Side-chain changes in a minibinder for a DUF2203 domain-containing protein

A site that mixes exposed backbone, nonpolar side chains and charges of both signs asks a binder to satisfy several kinds of chemistry at once. Such a site, formed from helices and a strand edge on a DUF2203 domain-containing protein of the Terrabacteria group, was the target of a 92-residue minibinder. All structures and binding outcomes here were computed, not measured.

Target sequence: MERLFTVAEANQLIPALRELLERLRAARAALTDQSQRATRRAASNGSALAATAGSSAEDAFNALLGEIEALGVTVRDAESGLVDFAATREGEPIYLCWRPDEAEVSFWHPRDTGFAGRQPL

Starting binder: SKILSIDKFKTRVSDDLEYIRIKARIKPGTKVKIEESRPLEAKPSSYSVVESEEFVFFNFREFPDEDSFDEEELEELKEEVREYVEESIENQ

In silico complex, binder last:
């Protein structure tokens, strides 16, 4: 049931992905800031109050992940905005990959190597 | 079954935080209501849930350098998530 993309279909999602991934990056920053504050409070008091301090930032982050993934796109790295699109190449399952500092989808990688096996289209 | 697949992904959030993400894809038109009431046995730490019309994600925080899930633990987690989602389907 995996949605498969052509390069053209993936490129068509870039404008929406740029907006969503920018919001995800902002939500990530808030999440990591709340985690650091909770750690400092726990160190000073040793209380479980840290669990309540993180819920709204985490909720916002997770909602954005859900919005992006509802497009059929997998977020691999929330800091860089790296995403994968399921695709085929010469009959084989692969991922097209993209991050916002790239103008368009220009790379792919085998399913088993991840970003490190990245090759130009 | 109303659950079409269960898949695992990882998403890096920072140098100190990853999510183990279990995605349950559900048959269109199925209503699922997840109420967080108790930790899962396979992962007693906190998790979050994201619902949509086609899937339910469970996001489990994982910190680097812990004994992370081995393969058997991941399969147990996937099975526990499957059961939780099945129990949460309305109008069965």
């Amino acid at each position: 049931m995996e949605r498969l993309f052509t390069v053209a279909e993936a490129n068509q999602l870039i404008p929406a992905l740029r907006e969503l991934l920018e919001r995800l990056r902002a939500a990530r920053a808030a999440l990591t800031d709340q985690s650091q504050r909770a750690t400092r409070r726990a160190a000073s008091n040793g209380s479980a109050l840290a669990a309540t301090a993180g819920s709204s930032a985490e909720d916002a982050f997770n909602a954005l992940l859900g919005e992006i993934e509802a497009l059929g796109v997998t977020v691999r790295d929330a800091e860089s905005g790296l995403v994968d699109f399921a695709a085929t190449r010469e009959g084989e399952p692969i991922y097209l990959c993209w991050r916002p500092d790239e103008a368009e989808v220009s790379f792919w990688h085998p399913r088993d190597t991840g970003f490190a096996g990245r090759q130009p289209l | 079954s109303k659950i079409l697949s269960i898949d695992k992904f990882k998403t890096r959030v920072s140098d100190d935080l990853e999510y183990i993400r279990i995605k349950a894809r559900i048959k269109p038109g199925t209503k699922v209501k997840i109420e967080e009431s108790r930790p899962l046995e396979a992962k007693p730490s906190s998790y979050s849930v994201v619902e949509s019309e086609e899937f339910v994600f469970f996001n489990f925080r994982e910190f680097p350098d812990e004994d992370s899930f081995d393969e058997e633990e991941l399969e147990e987690l996937k099975e526990e998530v499957r059961e939780y989602v099945e129990e949460s389907i309305e109008n069965q």

Each variant was made by mutating the best design so far, and its mutations were carried forward only where stated.

The predicted outcome of Phe9→Arg + Tyr19→His was no real change in binding. On the binder's first strand, Arg9 replaced packing against target Thr74 with a hydrogen bond. On the second, His19 still met target Phe61 but lost Leu65 and a hydrogen bond to Glu58. Gains and losses may have offset each other.

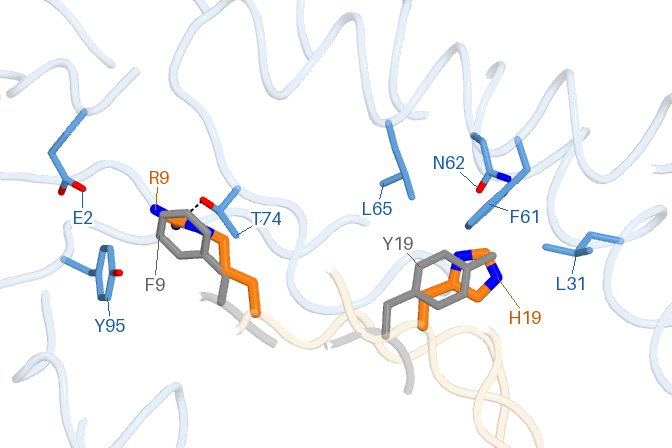
Phe9→Arg + Tyr19→His near target Phe61, Leu65 and Thr74, with old side chains gray, new ones orange and target residues blue. Dashes in these pictures mark polar contacts in a single prediction; a bond that most other predictions lack is treated as absent in the text.

Relative to the best design so far, Ser14→Glu + Phe55→Tyr gave a poorer predicted binder. First-strand Glu14 settled against target Thr32, but fourth-strand Tyr55 lost the phenylalanine's contacts with target Glu69 and Ala70. The added hydroxyl may have suited that patch badly, though neither mutation was tested alone.

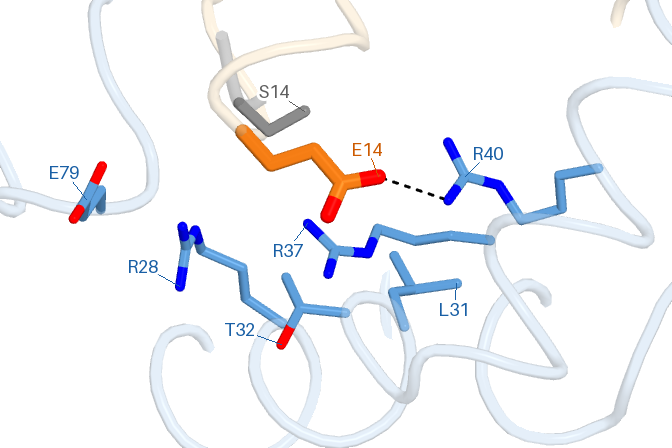
Ser14→Glu near target Arg28, Thr32 and Glu79.

In the model, the Leu17→Tyr + Phe57→Leu variant seemed to bind more strongly, and both mutations were kept. Second-strand Tyr17 only grazed target Leu31, and fourth-strand Leu57 only grazed target Glu69, where their predecessors had packed. Binder Phe9 now reached target Glu69, while binder Arg12 approached the like-charged target Arg28. These contacts did not readily explain the gain.

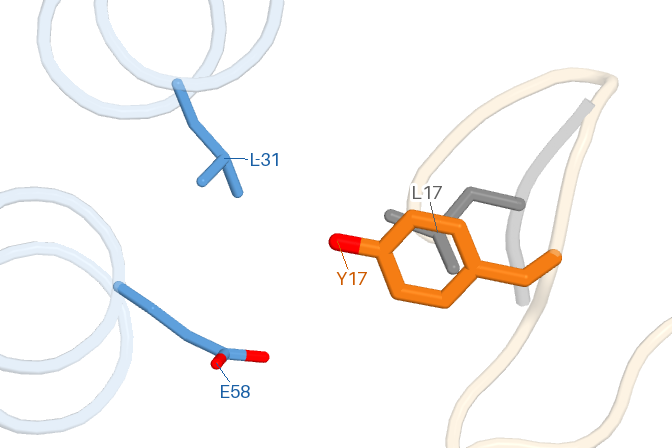
Leu17→Tyr near target Leu31 and Glu58.

Due to Ser46→Pro, the modelled interaction was undermined. Neither residue at this loop position made lasting contact with the target, but binder Arg21 lost its packing against target Leu65. Proline restricts the backbone and may have acted through the loop's shape.

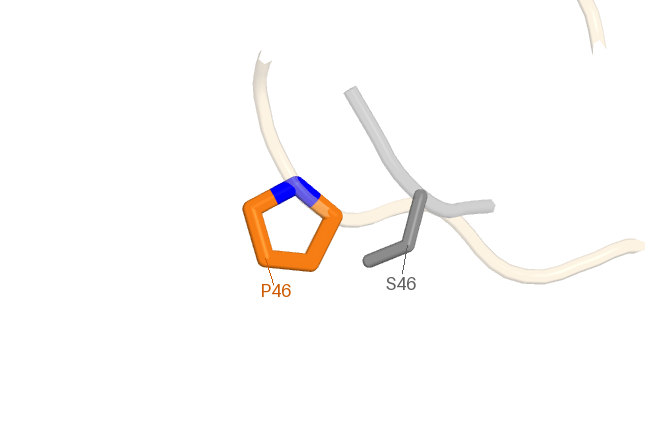
Ser46→Pro, with no target residue close enough to show.

The predicted grip of the Arg12→Pro variant loosened greatly. First-strand Arg12 had formed backbone hydrogen bonds with target Arg76 and Ala78, and salt bridges with target Asp77 and Glu79. The variant could not be placed reliably, plausibly because proline lacks both the amide hydrogen and the positive charge.

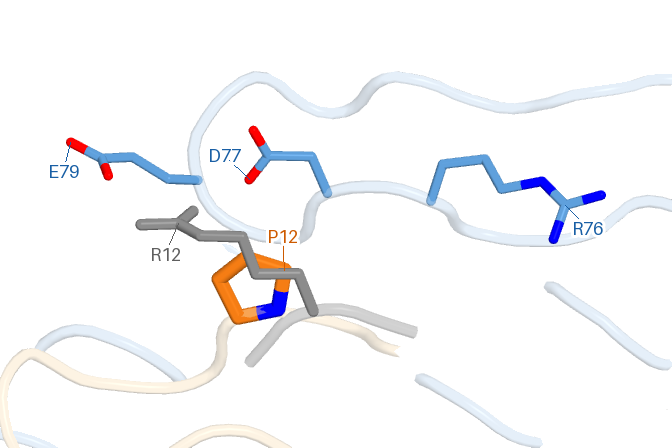
Arg12→Pro near target Arg76, Asp77 and Glu79.

For the Leu57→His variant, binding was predicted to deteriorate. Both side chains merely brushed target Glu69, but the binder shifted on the target. The more polar histidine may have sat less well on the fourth strand, although the contacts gave no clear cause.

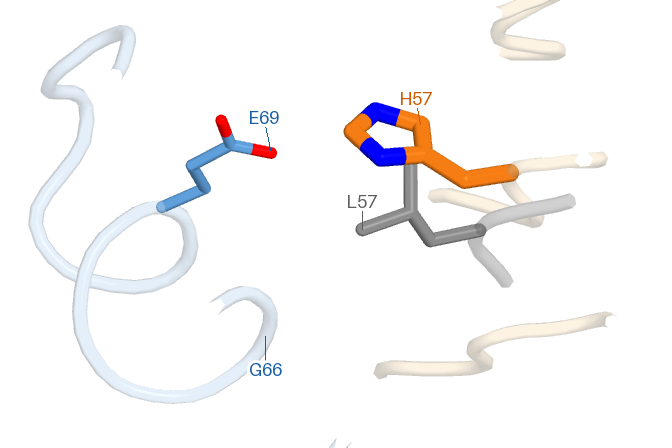
Leu57→His near target Gly66 and Glu69.

The computed outcome of Thr11→Tyr + Tyr19→Ser was a large loss of binding, with no dependable arrangement of the complex. First-strand Thr11 had rested on target Val75 and hydrogen-bonded to its backbone, while Tyr19 had covered target Phe61, Asn62 and Leu65. Crowding at the strand edge, lost aromatic packing or both could have been responsible.

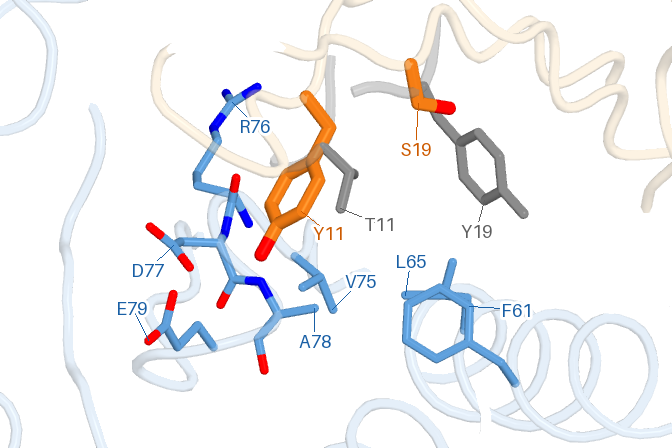
Thr11→Tyr + Tyr19→Ser, overlaid on the earlier pose, near target Phe61, Leu65 and Val75.

Compared with the best design so far, Pro44→Gly made a poorer predicted binder. Neither loop residue touched the target steadily, so direct contacts did not explain the loss. Glycine may have left the loop too flexible.

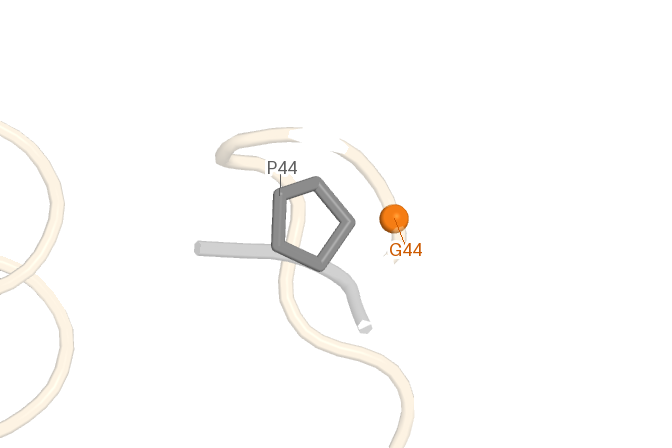
Pro44→Gly, with no target residue in range.

The Glu35→Asp variant appeared to bind more strongly in the prediction, and the mutation was retained. This loop position held no steady target contact before or after shortening. Elsewhere, binder Lys23 replaced Phe9 against target Glu69, and binder Tyr19 lost its hydrogen bond to target Glu58. The benefit was presumably indirect.

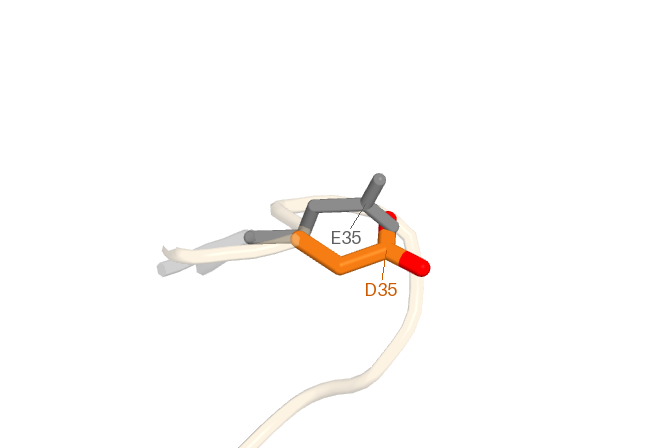
Glu35→Asp, with no target residue nearby.

With Arg12→Glu + Leu57→Pro, the modelled interaction was severely undermined, and no trustworthy complex emerged. Glutamate put a negative charge where arginine had paired with target Asp77 and Glu79. Proline replaced a leucine that by now packed against target Glu69, and may have distorted the fourth strand. Either change might have sufficed.

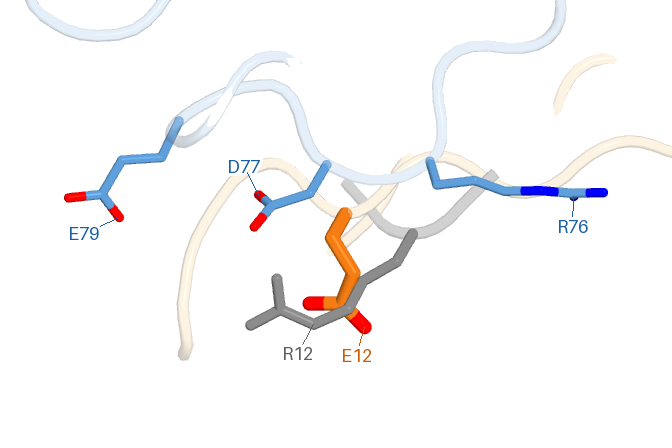
Arg12→Glu near target Arg76, Asp77 and Glu79.

The computed grip of the Lys33→Ser + Ser52→Ala variant tightened, and both mutations were carried forward. Neither position, in a loop and the third strand respectively, engaged the target before or after. The binder shifted, however, bringing its Tyr17 against target Gln36 and its Asp16 against target Asp33, despite the matching charges. This repositioning may have underlain the gain.

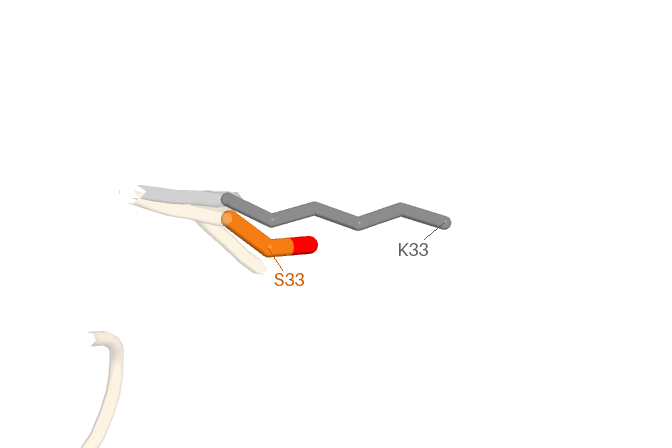
Lys33→Ser, with the old binder overlaid on the new pose and no target residue nearby.

For the Asp16→Lys variant, predicted binding deteriorated sharply. Loop residue Asp16 had lain against target Asp33, so a positive charge might have looked helpful, yet the variant had no reliable placement. The contacts did not explain this, although repulsion from nearby target Arg37 was one possibility.

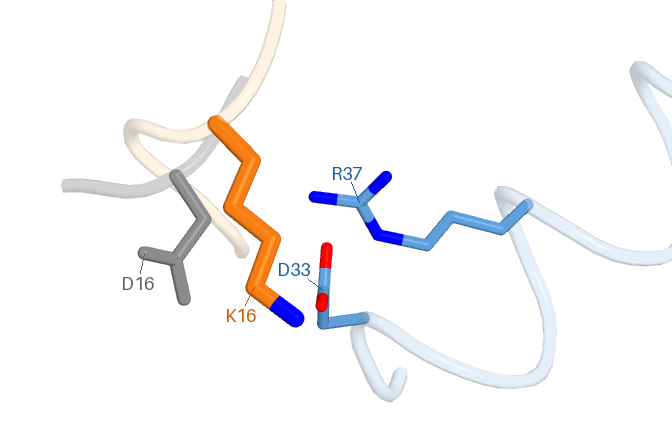
Asp16→Lys, overlaid on the earlier pose, near target Asp33 and Arg37.

The outcome of Lys23→His + Ser46→Tyr was a large predicted loss of binding. Second-strand His23 gave up the lysine's packing and salt bridge with target Glu69. Binder position 46 moved from target Thr39 and Arg40 to Ala53, Gly54 and Glu58. New contacts, including a salt bridge from binder Arg21 to target Glu69, apparently did not compensate.

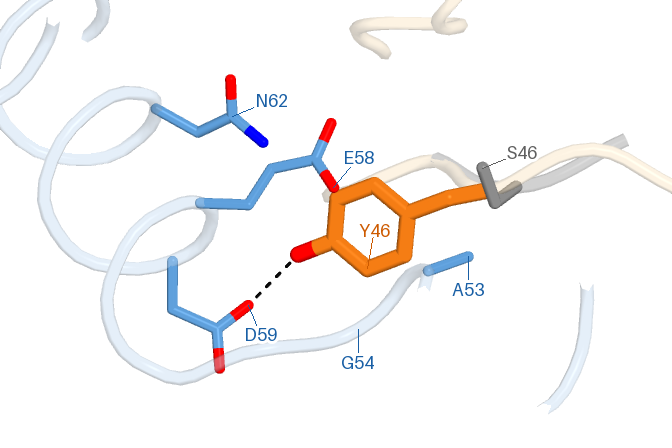
Ser46→Tyr near target Ala53, Gly54 and Glu58, with the old binder overlaid on the new pose.

Relative to the best design so far, Ser37→Leu + Phe55→His gave a far poorer predicted binder. Loop position 37 stayed out of contact, while His55 only skimmed target Glu69, where phenylalanine had covered both Glu69 and Ala70. The binder shifted, and its Lys23 lost packing too. As with tyrosine, a more polar ring at 55 was a plausible but unisolated cause.

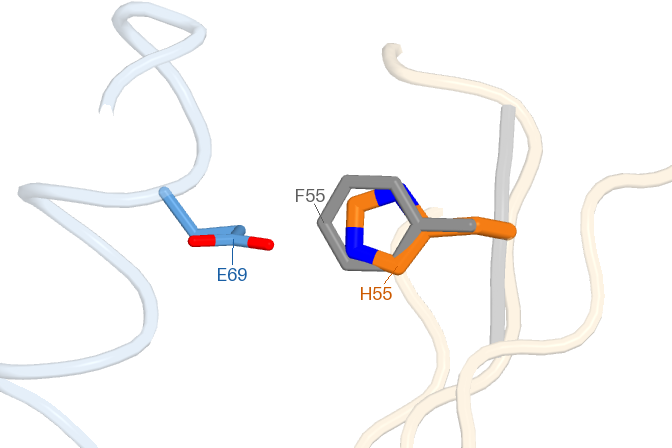
Phe55→His near target Glu69, with the old binder overlaid on the new pose.

The Arg21→Glu variant seemed, by prediction, to bind far less strongly and could not be positioned with confidence. Second-strand Arg21 had lain against target Leu65 and, in the starting design, paired with target Glu69. The shorter glutamate probably offered less packing and repelled that carboxylate.

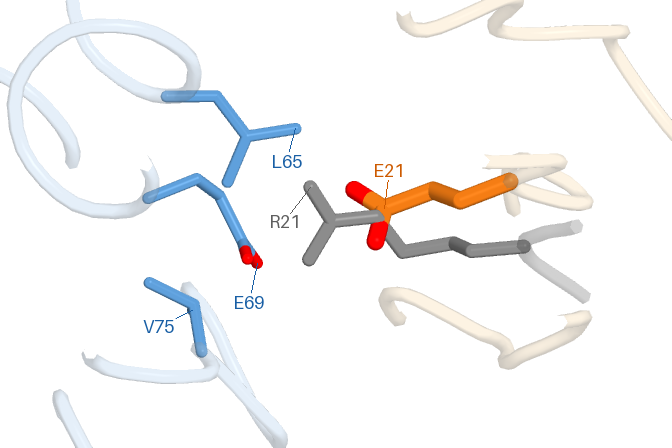
Arg21→Glu near target Leu65, Glu69 and Val75.

Due to Phe63→Ile, the computed interaction was badly undermined. This loop phenylalanine had packed against target Gln36, Arg37 and Arg40, whereas isoleucine made no lasting contact and the binder moved. A flat ring can lie along amide and guanidinium groups, which a branched aliphatic side chain probably could not reproduce.

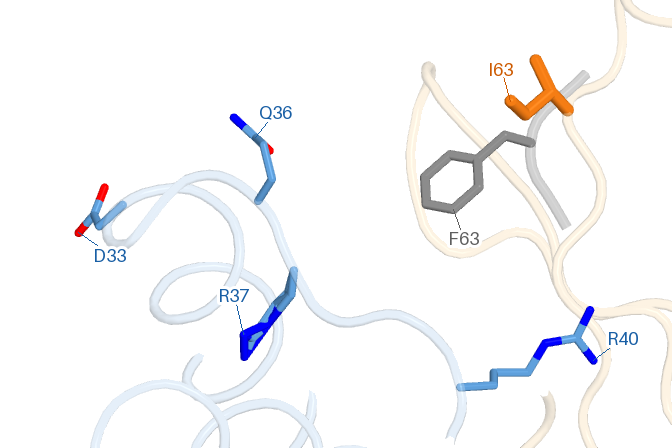
Phe63→Ile near target Gln36, Arg37 and Arg40.

The modelled grip of the Asp16→His + Arg61→His variant loosened drastically, leaving no credible placement. Besides changing the residue beside target Asp33, the pair removed a fourth-strand arginine that had hydrogen-bonded to target Gln36 and formed a salt bridge with target Glu58. Histidine, shorter and mostly neutral, was unlikely to do both.

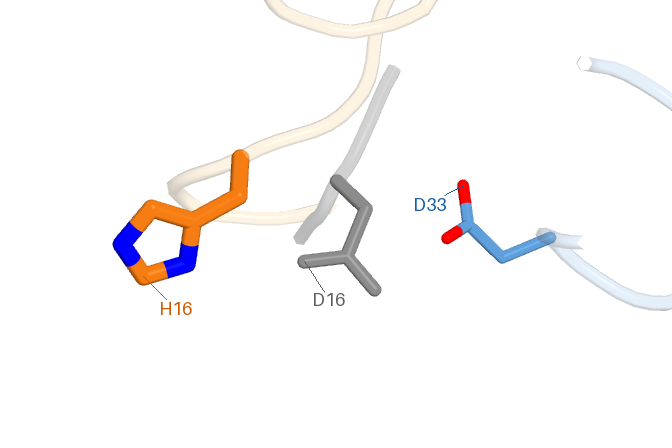
Asp16→His, overlaid on the earlier pose, near target Asp33.

For the Lys23→Phe + Phe63→Met variant, binding was expected to deteriorate greatly. Phe23 packed against target Glu69 and Ala70 but could not keep the salt bridge, and Met63 lost the ring's contacts with target Gln36, Arg37 and Arg40. The binder shifted. The result echoed Phe63→Ile, although either mutation could have contributed.

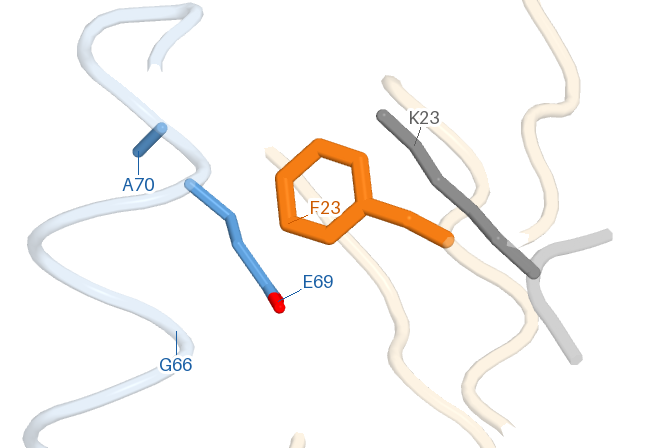
Lys23→Phe near target Gly66, Glu69 and Ala70.

The best design overall carried Leu17→Tyr + Lys33→Ser + Glu35→Asp + Ser52→Ala + Phe57→Leu. It was predicted to bind far better than the starting design, with a confidently modelled interface.

Final binder: SKILSIDKFKTRVSDDYEYIRIKARIKPGTKVSIDESRPLEAKPSSYSVVEAEEFVLFNFREFPDEDSFDEEELEELKEEVREYVEESIENQ

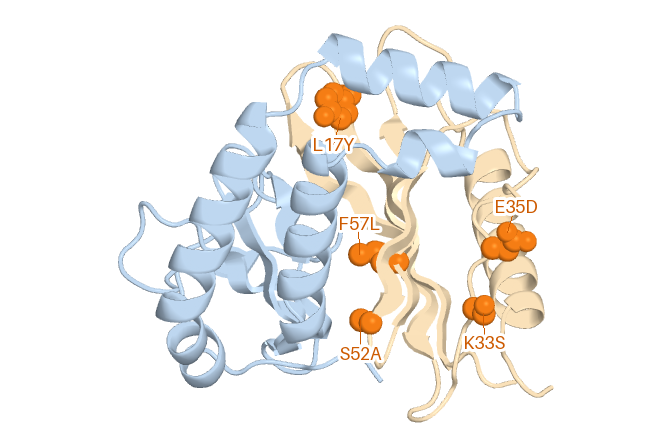
The final complex, with the target pale blue, the binder pale orange and the mutated side chains as orange spheres.

The predictions favored a first strand paired with the target's strand edge, with binder Thr11 on target Val75 and binder Arg12 supplying backbone hydrogen bonds and a positive charge for target Asp77 and Glu79. Along the helices, they favored a long basic side chain at binder position 21, near target Leu65 and Glu69, and an aromatic ring at 63, against target Gln36, Arg37 and Arg40. Paired mutations gave less direct support for aromatic Tyr19, nonpolar Phe55 and positive Lys23 and Arg61 on the binder, the last two facing target Glu69 and Glu58.

The predicted gains came from positions with light or no target contact, while the main anchors stayed intact. The predictions disfavored proline at binder positions 12 and 46, glycine at 44, histidine at 57, charge reversal at 16 or 21, and loss of the ring at 63.